The binder covers a mostly helical surface of a DUF1320 domain-containing protein, where isoleucines and a tryptophan lie among charged side chains, together with an adjoining loop.

Target: MTDRKYLPTLSELVDRLSIVQLKEVFISDHKEEYAQEISDIVHDIDAILSDENIILDGNTIRAIIVLSQMNLHIWHNESNYRKGIKDGNNLELTHGLNGIRNTAKNKIQETAGGRKDYKIDCLAAEFKDWDISWSA

Starting nanobody: QVQLVETGGGLVQPGGSLKLSCAASGSTRDIVEVGWYRQAPGKQRELVATMASNGGIYSEDSVKGRFTISRDNAKNTVYLQMNSLKPEDTAVYYCNAWVQLRTFVDYWGQGTQVTVSS

Folding the sequences together gives this model.
């Protein structure tokens, strides 16, 4: 039994799943280790959904897609920035993508009935040209 | 947690060759890319060549056809074969490992001086 002082929320697990899935695809070594980590995350997500009687609706699925796309775009932009392949706004772009990523995480957690991530609420709308139609 | 040690720098005449080596140790699991950068006096550090974990290679246009990046995974070592060296290649060459932990992190070696002069 592993003692943990802080257990990840649903949105944190989904975010981590998105990132580890990128590692499994893009890192050629240690694929068995990444596959095991993915399996563990999927298990814990299923446990949360069952234990808290959470039903994922279309808006939550949409937020998961946005989160995954932002993580991939951040990966790509960070890769270009560190290589000096600059389009003039790479740092601002990464900050804006993180803003959208954090908003998506908040939407996932709200739909799942948890509102305990204090950082997500203060990061809204930092990249104005990339507005997302979250609700009407 | 990644330590990088470069070797192989030195003084060489124009048209000559050098082979740089970079040995990696420590926690190497999450390395996404390895590569070589260089910094000439008074200039910003610039990319020379990278190799992704899957073997994909990216090289700066000014060194294509002259510099070749390679690796030996059994030794956790990355090489830069530099041929047809020019005075413009004079710089400190740094080995780099780009790692995804909670965020992306760069690890750098100490650098090795390459001087090309007639």

Numbering is sequential along each chain and follows no antibody scheme. However plausible, all structures and binding effects here are computed, not measured.

Initially, the binder's CDR1 forms salt bridges with target Lys23, Glu37, Arg82 and Lys83, while CDR2 meets the loop at target Ile27 and Ser28. CDR3 lays aromatic rings against target Trp75 and Glu78, and pairs its Asp106 with target Arg82. Every substitution below is in the binder.

## Variant 1

Under Ser53→Gly + Gln100→Met, the interface is predicted to become stronger. In CDR2, Gly53 gives up packing against target Ile27 but hydrogen-bonds to Ser28 through its backbone. In CDR3, Met100 trades a side-chain hydrogen bond to target Lys23 for contact with Ile19, a natural partner for a nonpolar chain. Either could be responsible, and both enter the running best.

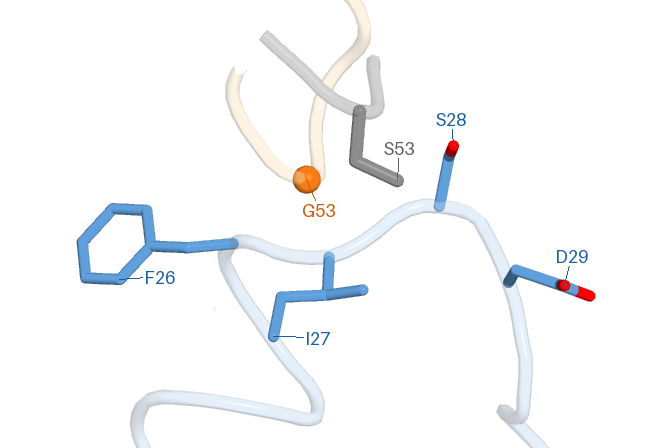
Ser53→Gly beside target Ile27 and Ser28, with the old side chain gray, the new orange and target residues blue. Only one of the repeated predictions is pictured each time, with dashes for its possible hydrogen bonds; the text counts only contacts that most of the models share.

## Variant 2

With Thr28→Val + Arg102→Gln, the binder is expected to bind less tightly. Position 28 loses a glancing contact with target His30, while position 102 keeps its backbone hydrogen bond to target Arg101. Packing against target Ile27 and Asp29 disappears elsewhere, which may contribute. Neither substitution is kept.

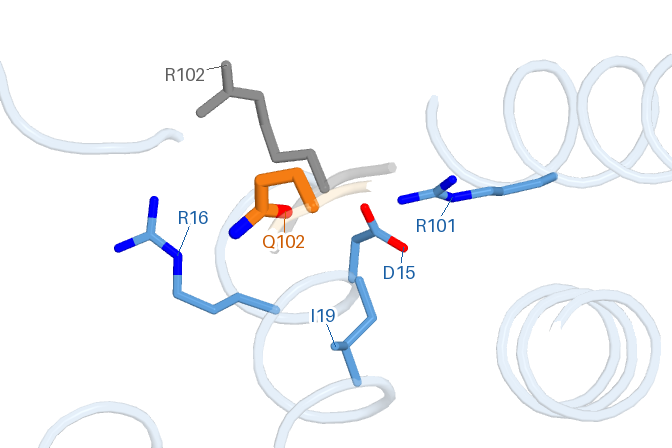
Arg102→Gln near target Asp15, Arg16 and Arg101.

## Variant 3

The predicted outcome of Gly53→Trp + Trp98→Tyr + Leu101→Val + Asp106→Trp is a large loss of binding. No reliable complex emerges, so the new contacts are unknown. Tryptophan might crowd the target loop at Ser28, and it cannot reproduce Asp106's salt bridge to target Arg82.

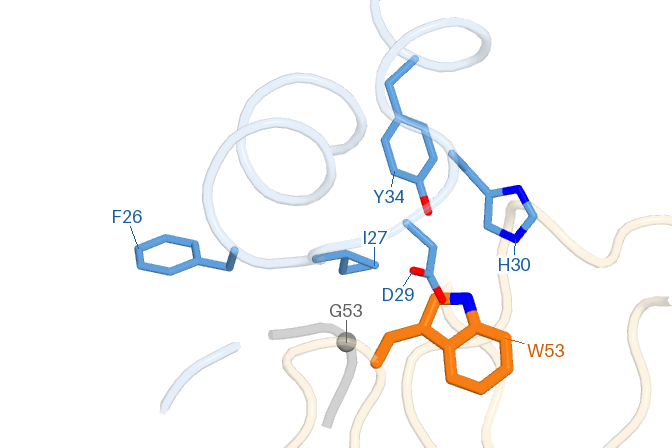
Gly53→Trp near target Phe26, Ile27 and Asp29.

## Variant 4

Under Glu33→Asp + Trp98→Phe + Arg102→Glu + Phe104→Leu, the modelled interface becomes stronger. Asp33 rests against target Arg82, replacing a salt bridge. The smaller Phe98 and Leu104 release target Ser79 and Trp75 but stay on Glu78, and Glu102 retains the backbone bond to target Arg101. Binder Leu47 and Thr50 now reach target Arg82, suggesting a better fit there. All four substitutions carry forward.

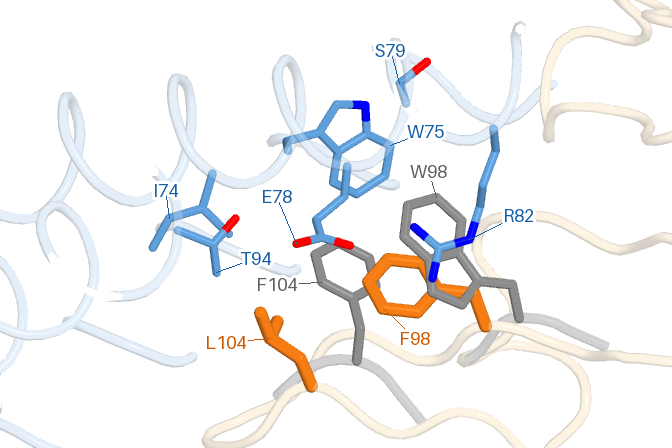
Trp98→Phe + Phe104→Leu beside target Ile74, Trp75, Glu78 and Arg82.

## Variant 5

With Thr103→Glu, the binder is expected to bind about as tightly. Neither side chain makes lasting contact with the target, which probably explains why the added charge matters little. The running best keeps threonine.

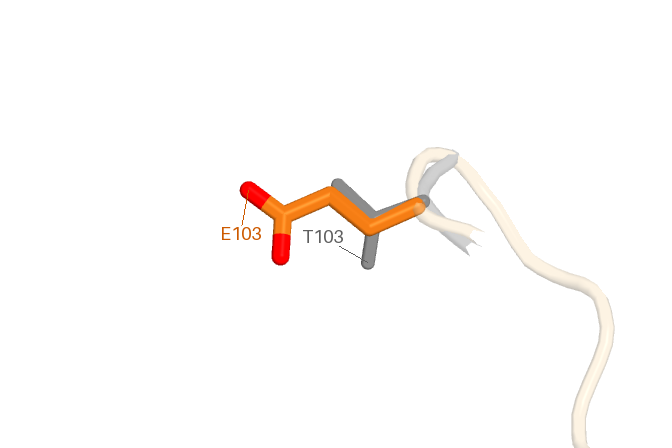
Thr103→Glu, with no target residue near enough to draw.

## Variant 6

The computed outcome of Thr50→Leu + Tyr58→Glu + Met100→Ile + Leu104→Tyr is a large loss of binding. Leu50 lacks the hydroxyl that bonded to the backbone of target Arg82, and Glu58 loses target Gly84. Branched Ile100 keeps target Trp75 but misses Ile19, Asn71 and Ile74, all reached by the longer methionine. Tyr104 keeps leucine's partners, so the other three seem likelier causes.

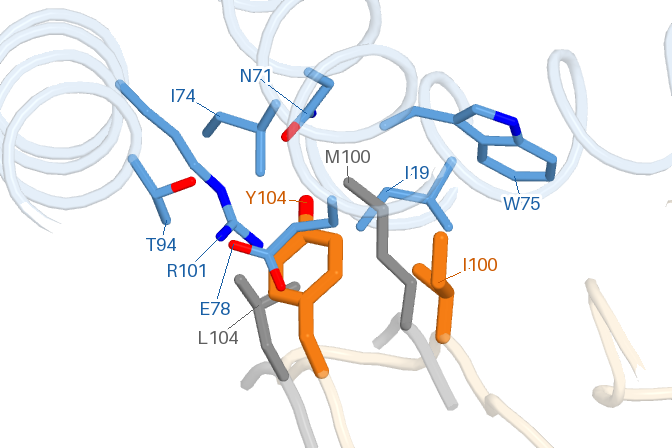
Met100→Ile + Leu104→Tyr among target Ile19, Ile74, Trp75 and Glu78.

## Variant 7

Under Tyr58→Lys + Leu101→Ala, the interface is predicted to weaken. Lys58 loses target Gly84 and sets a positive charge beside target Lys83, plausibly a poor match. Ala101 only grazes the target, without the former backbone hydrogen bond to target Arg101. Variant 4 remains the running best.

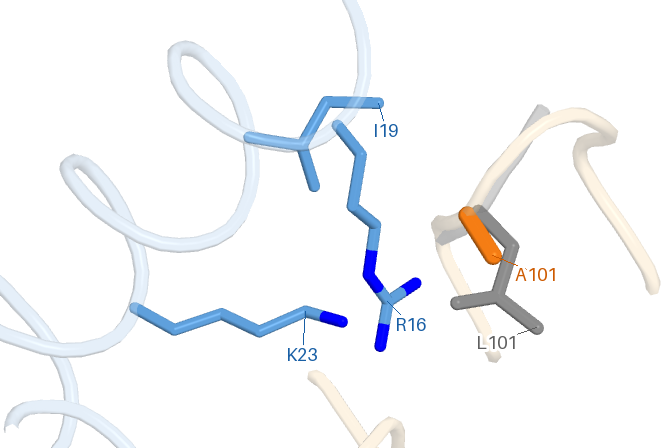
Leu101→Ala near target Arg16, Ile19 and Lys23.

## Variant 8

With Thr28→His + Asn54→Leu + Tyr58→Asp + Met100→Ile, the binder is expected to bind far less tightly. It cannot be placed with confidence. Thr28 and Asn54 only skim the target in the running best, so disturbing the well-packed Tyr58 and Met100 is the more likely cause.

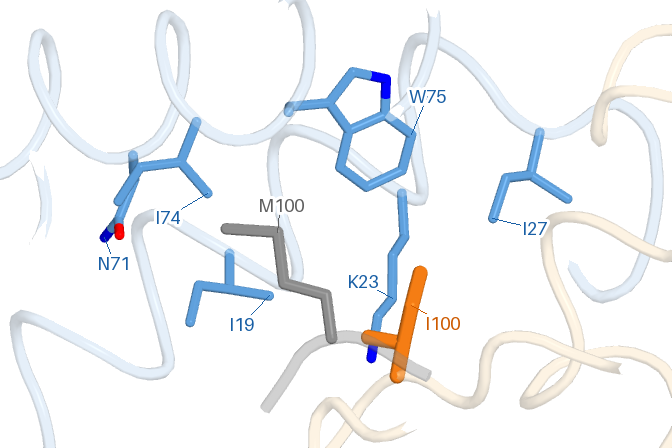
Met100→Ile, overlaid on the earlier pose, near target Ile19, Ile74 and Trp75.

## Variant 9

The predicted result of Gly53→Ile + Asn54→Trp + Met100→Gln + Glu102→Asp is a large loss of binding. Again the pose is uncertain. Two bulky residues may obstruct CDR2's approach to target Ser28, while glutamine puts a polar amide where methionine met a largely nonpolar patch.

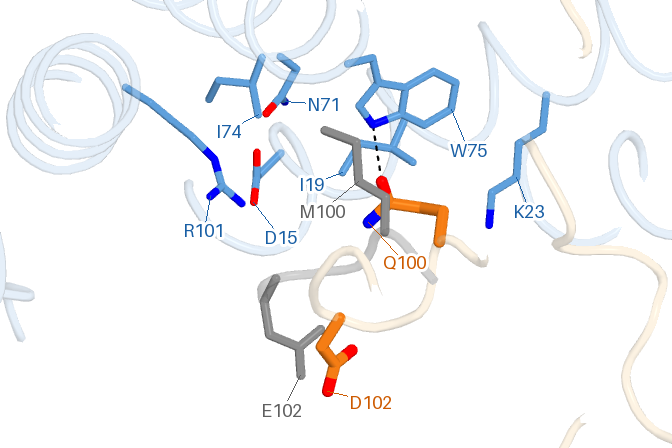
Met100→Gln + Glu102→Asp near target Ile19, Trp75 and Arg101.

## Variant 10

Under Thr50→Val + Tyr58→Ala + Phe98→Gly + Asp106→Ile, the computed interface becomes weaker. Target Arg82 loses Thr50's hydrogen bond, Phe98's ring and Asp106's charge, and Ala58 falls short of the target. Binder Asp33 and Asn96 form new polar contacts with that arginine, perhaps cushioning the loss.

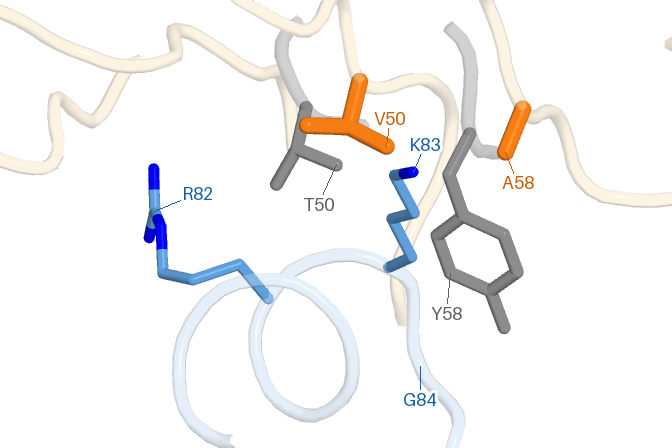
Thr50→Val + Tyr58→Ala beside target Arg82, Lys83 and Gly84.

## Variant 11

With Asp30→Gly + Tyr58→Ser + Leu101→Ala + Asp106→Ile, binding is expected to be much weaker. There is no trustworthy structure to inspect. The acids that paired with target Lys23 and Arg82 are both gone, as is the ring against target Lys83, which may remove too many anchors at once.

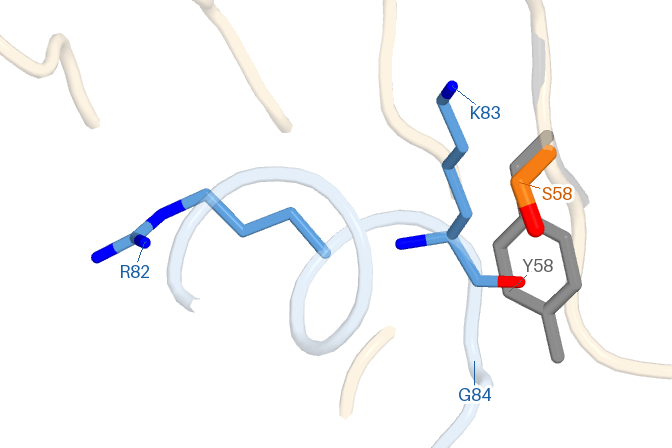
Tyr58→Ser, overlaid on the earlier pose, beside target Arg82, Lys83 and Gly84.

## Variant 12

The predicted outcome of Asp33→Trp is a gain in binding. Aspartate at this CDR1 position merely lies against target Arg82. Tryptophan spreads across target Ser79, Arg82 and Lys83 and hydrogen-bonds to Ser79. Its broad ring probably suits the long stems of arginine and lysine, so a basic patch need not always call for an acid. Trp33 joins the running best.

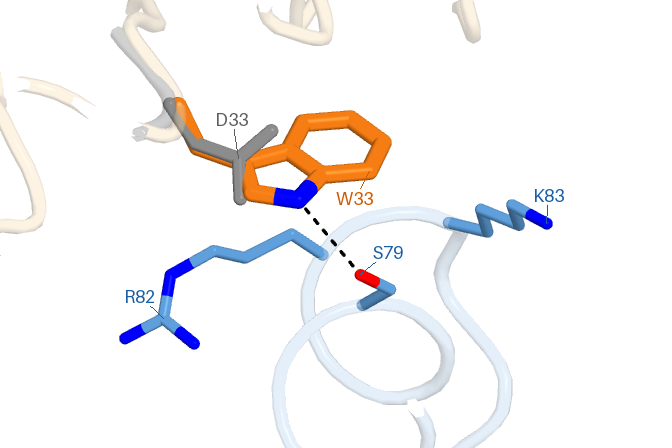
Asp33→Trp beside target Ser79, Arg82 and Lys83.

## Variant 13

Under Trp33→Glu + Gly53→Ser + Glu102→Gln + Leu104→Phe, the interface is predicted to become much weaker. Glu33 exchanges tryptophan's packing for salt bridges to target Arg82 and Lys83, and neutral Gln102 drops the bridge that Glu102 now makes to target Arg16. Ser53 and Phe104 regain target Ile27 and Trp75 respectively, apparently without making up the difference.

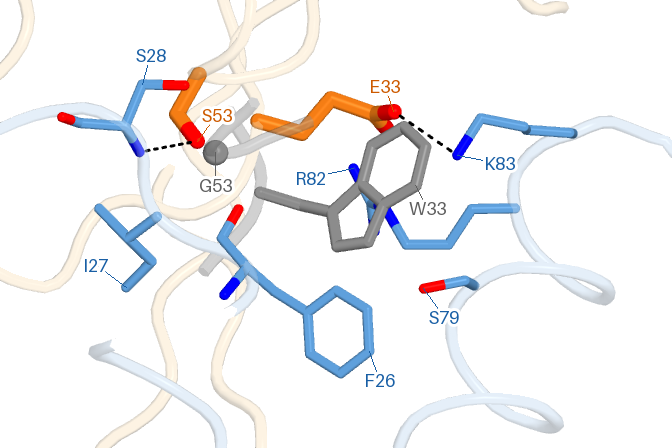
Trp33→Glu + Gly53→Ser near target Ile27, Ser28, Arg82 and Lys83.

## Variant 14

With Thr28→Phe + Tyr58→Pro, the binder is expected to hold far less tightly. Neither new residue steadily engages the target, so Tyr58's contact with target Lys83 is lost. The binder shifts, and its Arg29 loses contacts with target His30, Glu33 and Tyr34. Proline may distort the backbone, though Phe28 could share the blame.

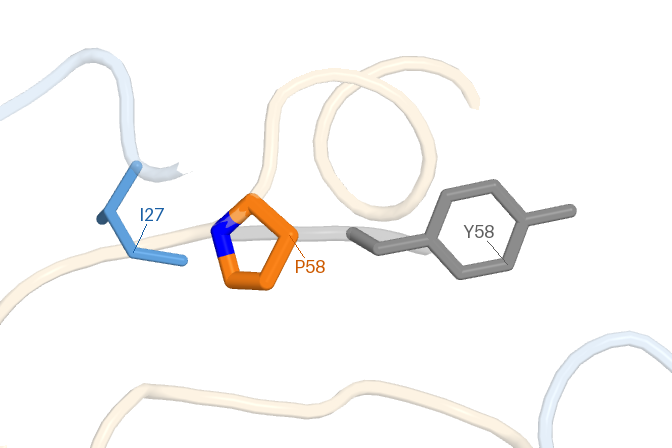
Tyr58→Pro, with the old binder overlaid on the new pose and target Ile27 drawn.

## Variant 15

The modelled outcome of Asp106→Trp is a large loss of binding. Tryptophan touches target Arg82 but forfeits the salt bridge. Binder Leu47 and Phe98 also lose that arginine, and Trp33 loses its hydrogen bond to target Ser79. The same exchange that helps at position 33 hurts here, suggesting that this charge pair organizes the surrounding contacts.

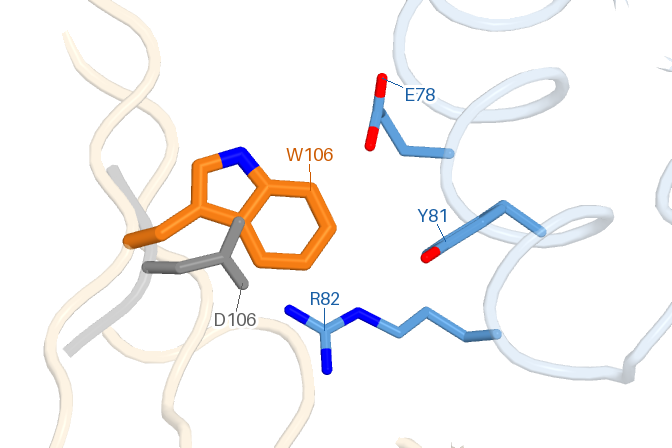
Asp106→Trp beside target Glu78, Tyr81 and Arg82.

## Variant 16

Under Val32→Ile + Tyr58→Trp, the predicted interface is neither clearly stronger nor weaker. Ile32 keeps target Trp75 and adds Lys23 and Ile27. Trp58 adds target Gly84 and a hydrogen bond to the backbone of Lys83. Binder Leu104 loses target Glu78, possibly offsetting these additions, and neither substitution is kept.

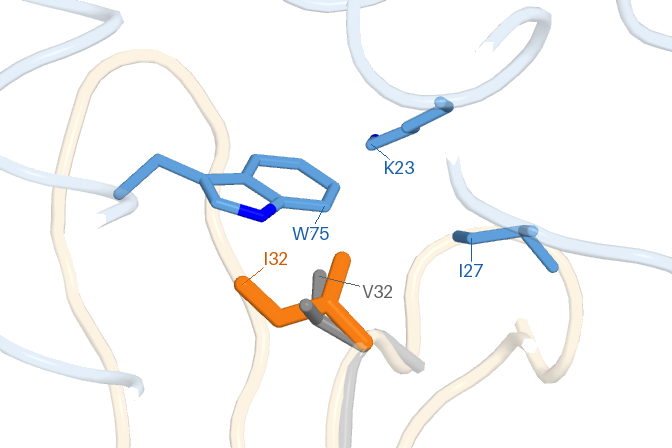
Val32→Ile beside target Lys23, Ile27 and Trp75.

## Variant 17

With Phe98→Trp, the binder is expected to bind about as tightly. Both rings lie against target Glu78 and Arg82, so the larger one finds no new partner. Phenylalanine stays.

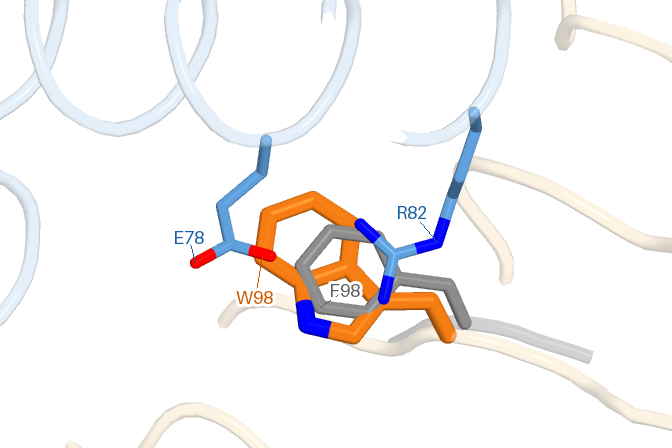
Phe98→Trp beside target Glu78 and Arg82.

## What the target wants

The best design overall is variant 12, predicted to bind far better than the start. It carries Glu33→Trp + Ser53→Gly + Trp98→Phe + Gln100→Met + Arg102→Glu + Phe104→Leu.

Final nanobody: QVQLVETGGGLVQPGGSLKLSCAASGSTRDIVWVGWYRQAPGKQRELVATMAGNGGIYSEDSVKGRFTISRDNAKNTVYLQMNSLKPEDTAVYYCNAFVMLETLVDYWGQGTQVTVSS

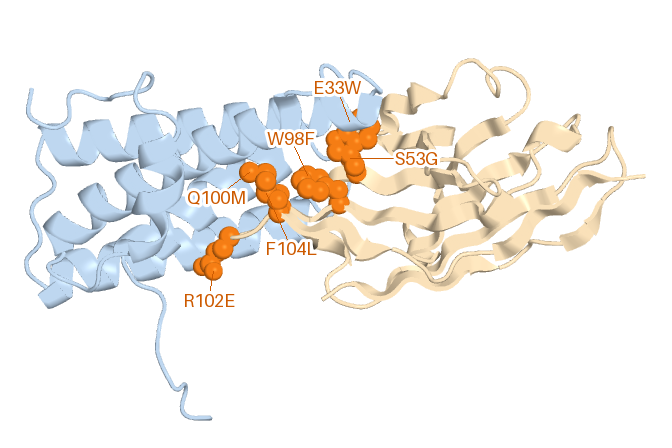
The final complex, with the target pale blue, the binder pale orange and side chains that differ from the start as orange spheres.

The predictions favor surrounding target Arg82 with both charge and packing. Single substitutions give the firmest evidence: aspartate at binder position 106, tryptophan at 33, and either phenylalanine or tryptophan at 98.

Combined substitutions point more tentatively to glycine at 53 against the target loop, flexible methionine at 100 among target Ile19, Ile74 and Trp75, and an aromatic ring at 58 against target Lys83. Binder Arg29, Asp30 and Glu102 supply further salt bridges, and Thr50 a hydrogen bond.

The predictions disfavor bulk at 53, isoleucine or glutamine at 100, a nonaromatic residue at 58 and, most clearly, trading the acid at 106 for a large ring.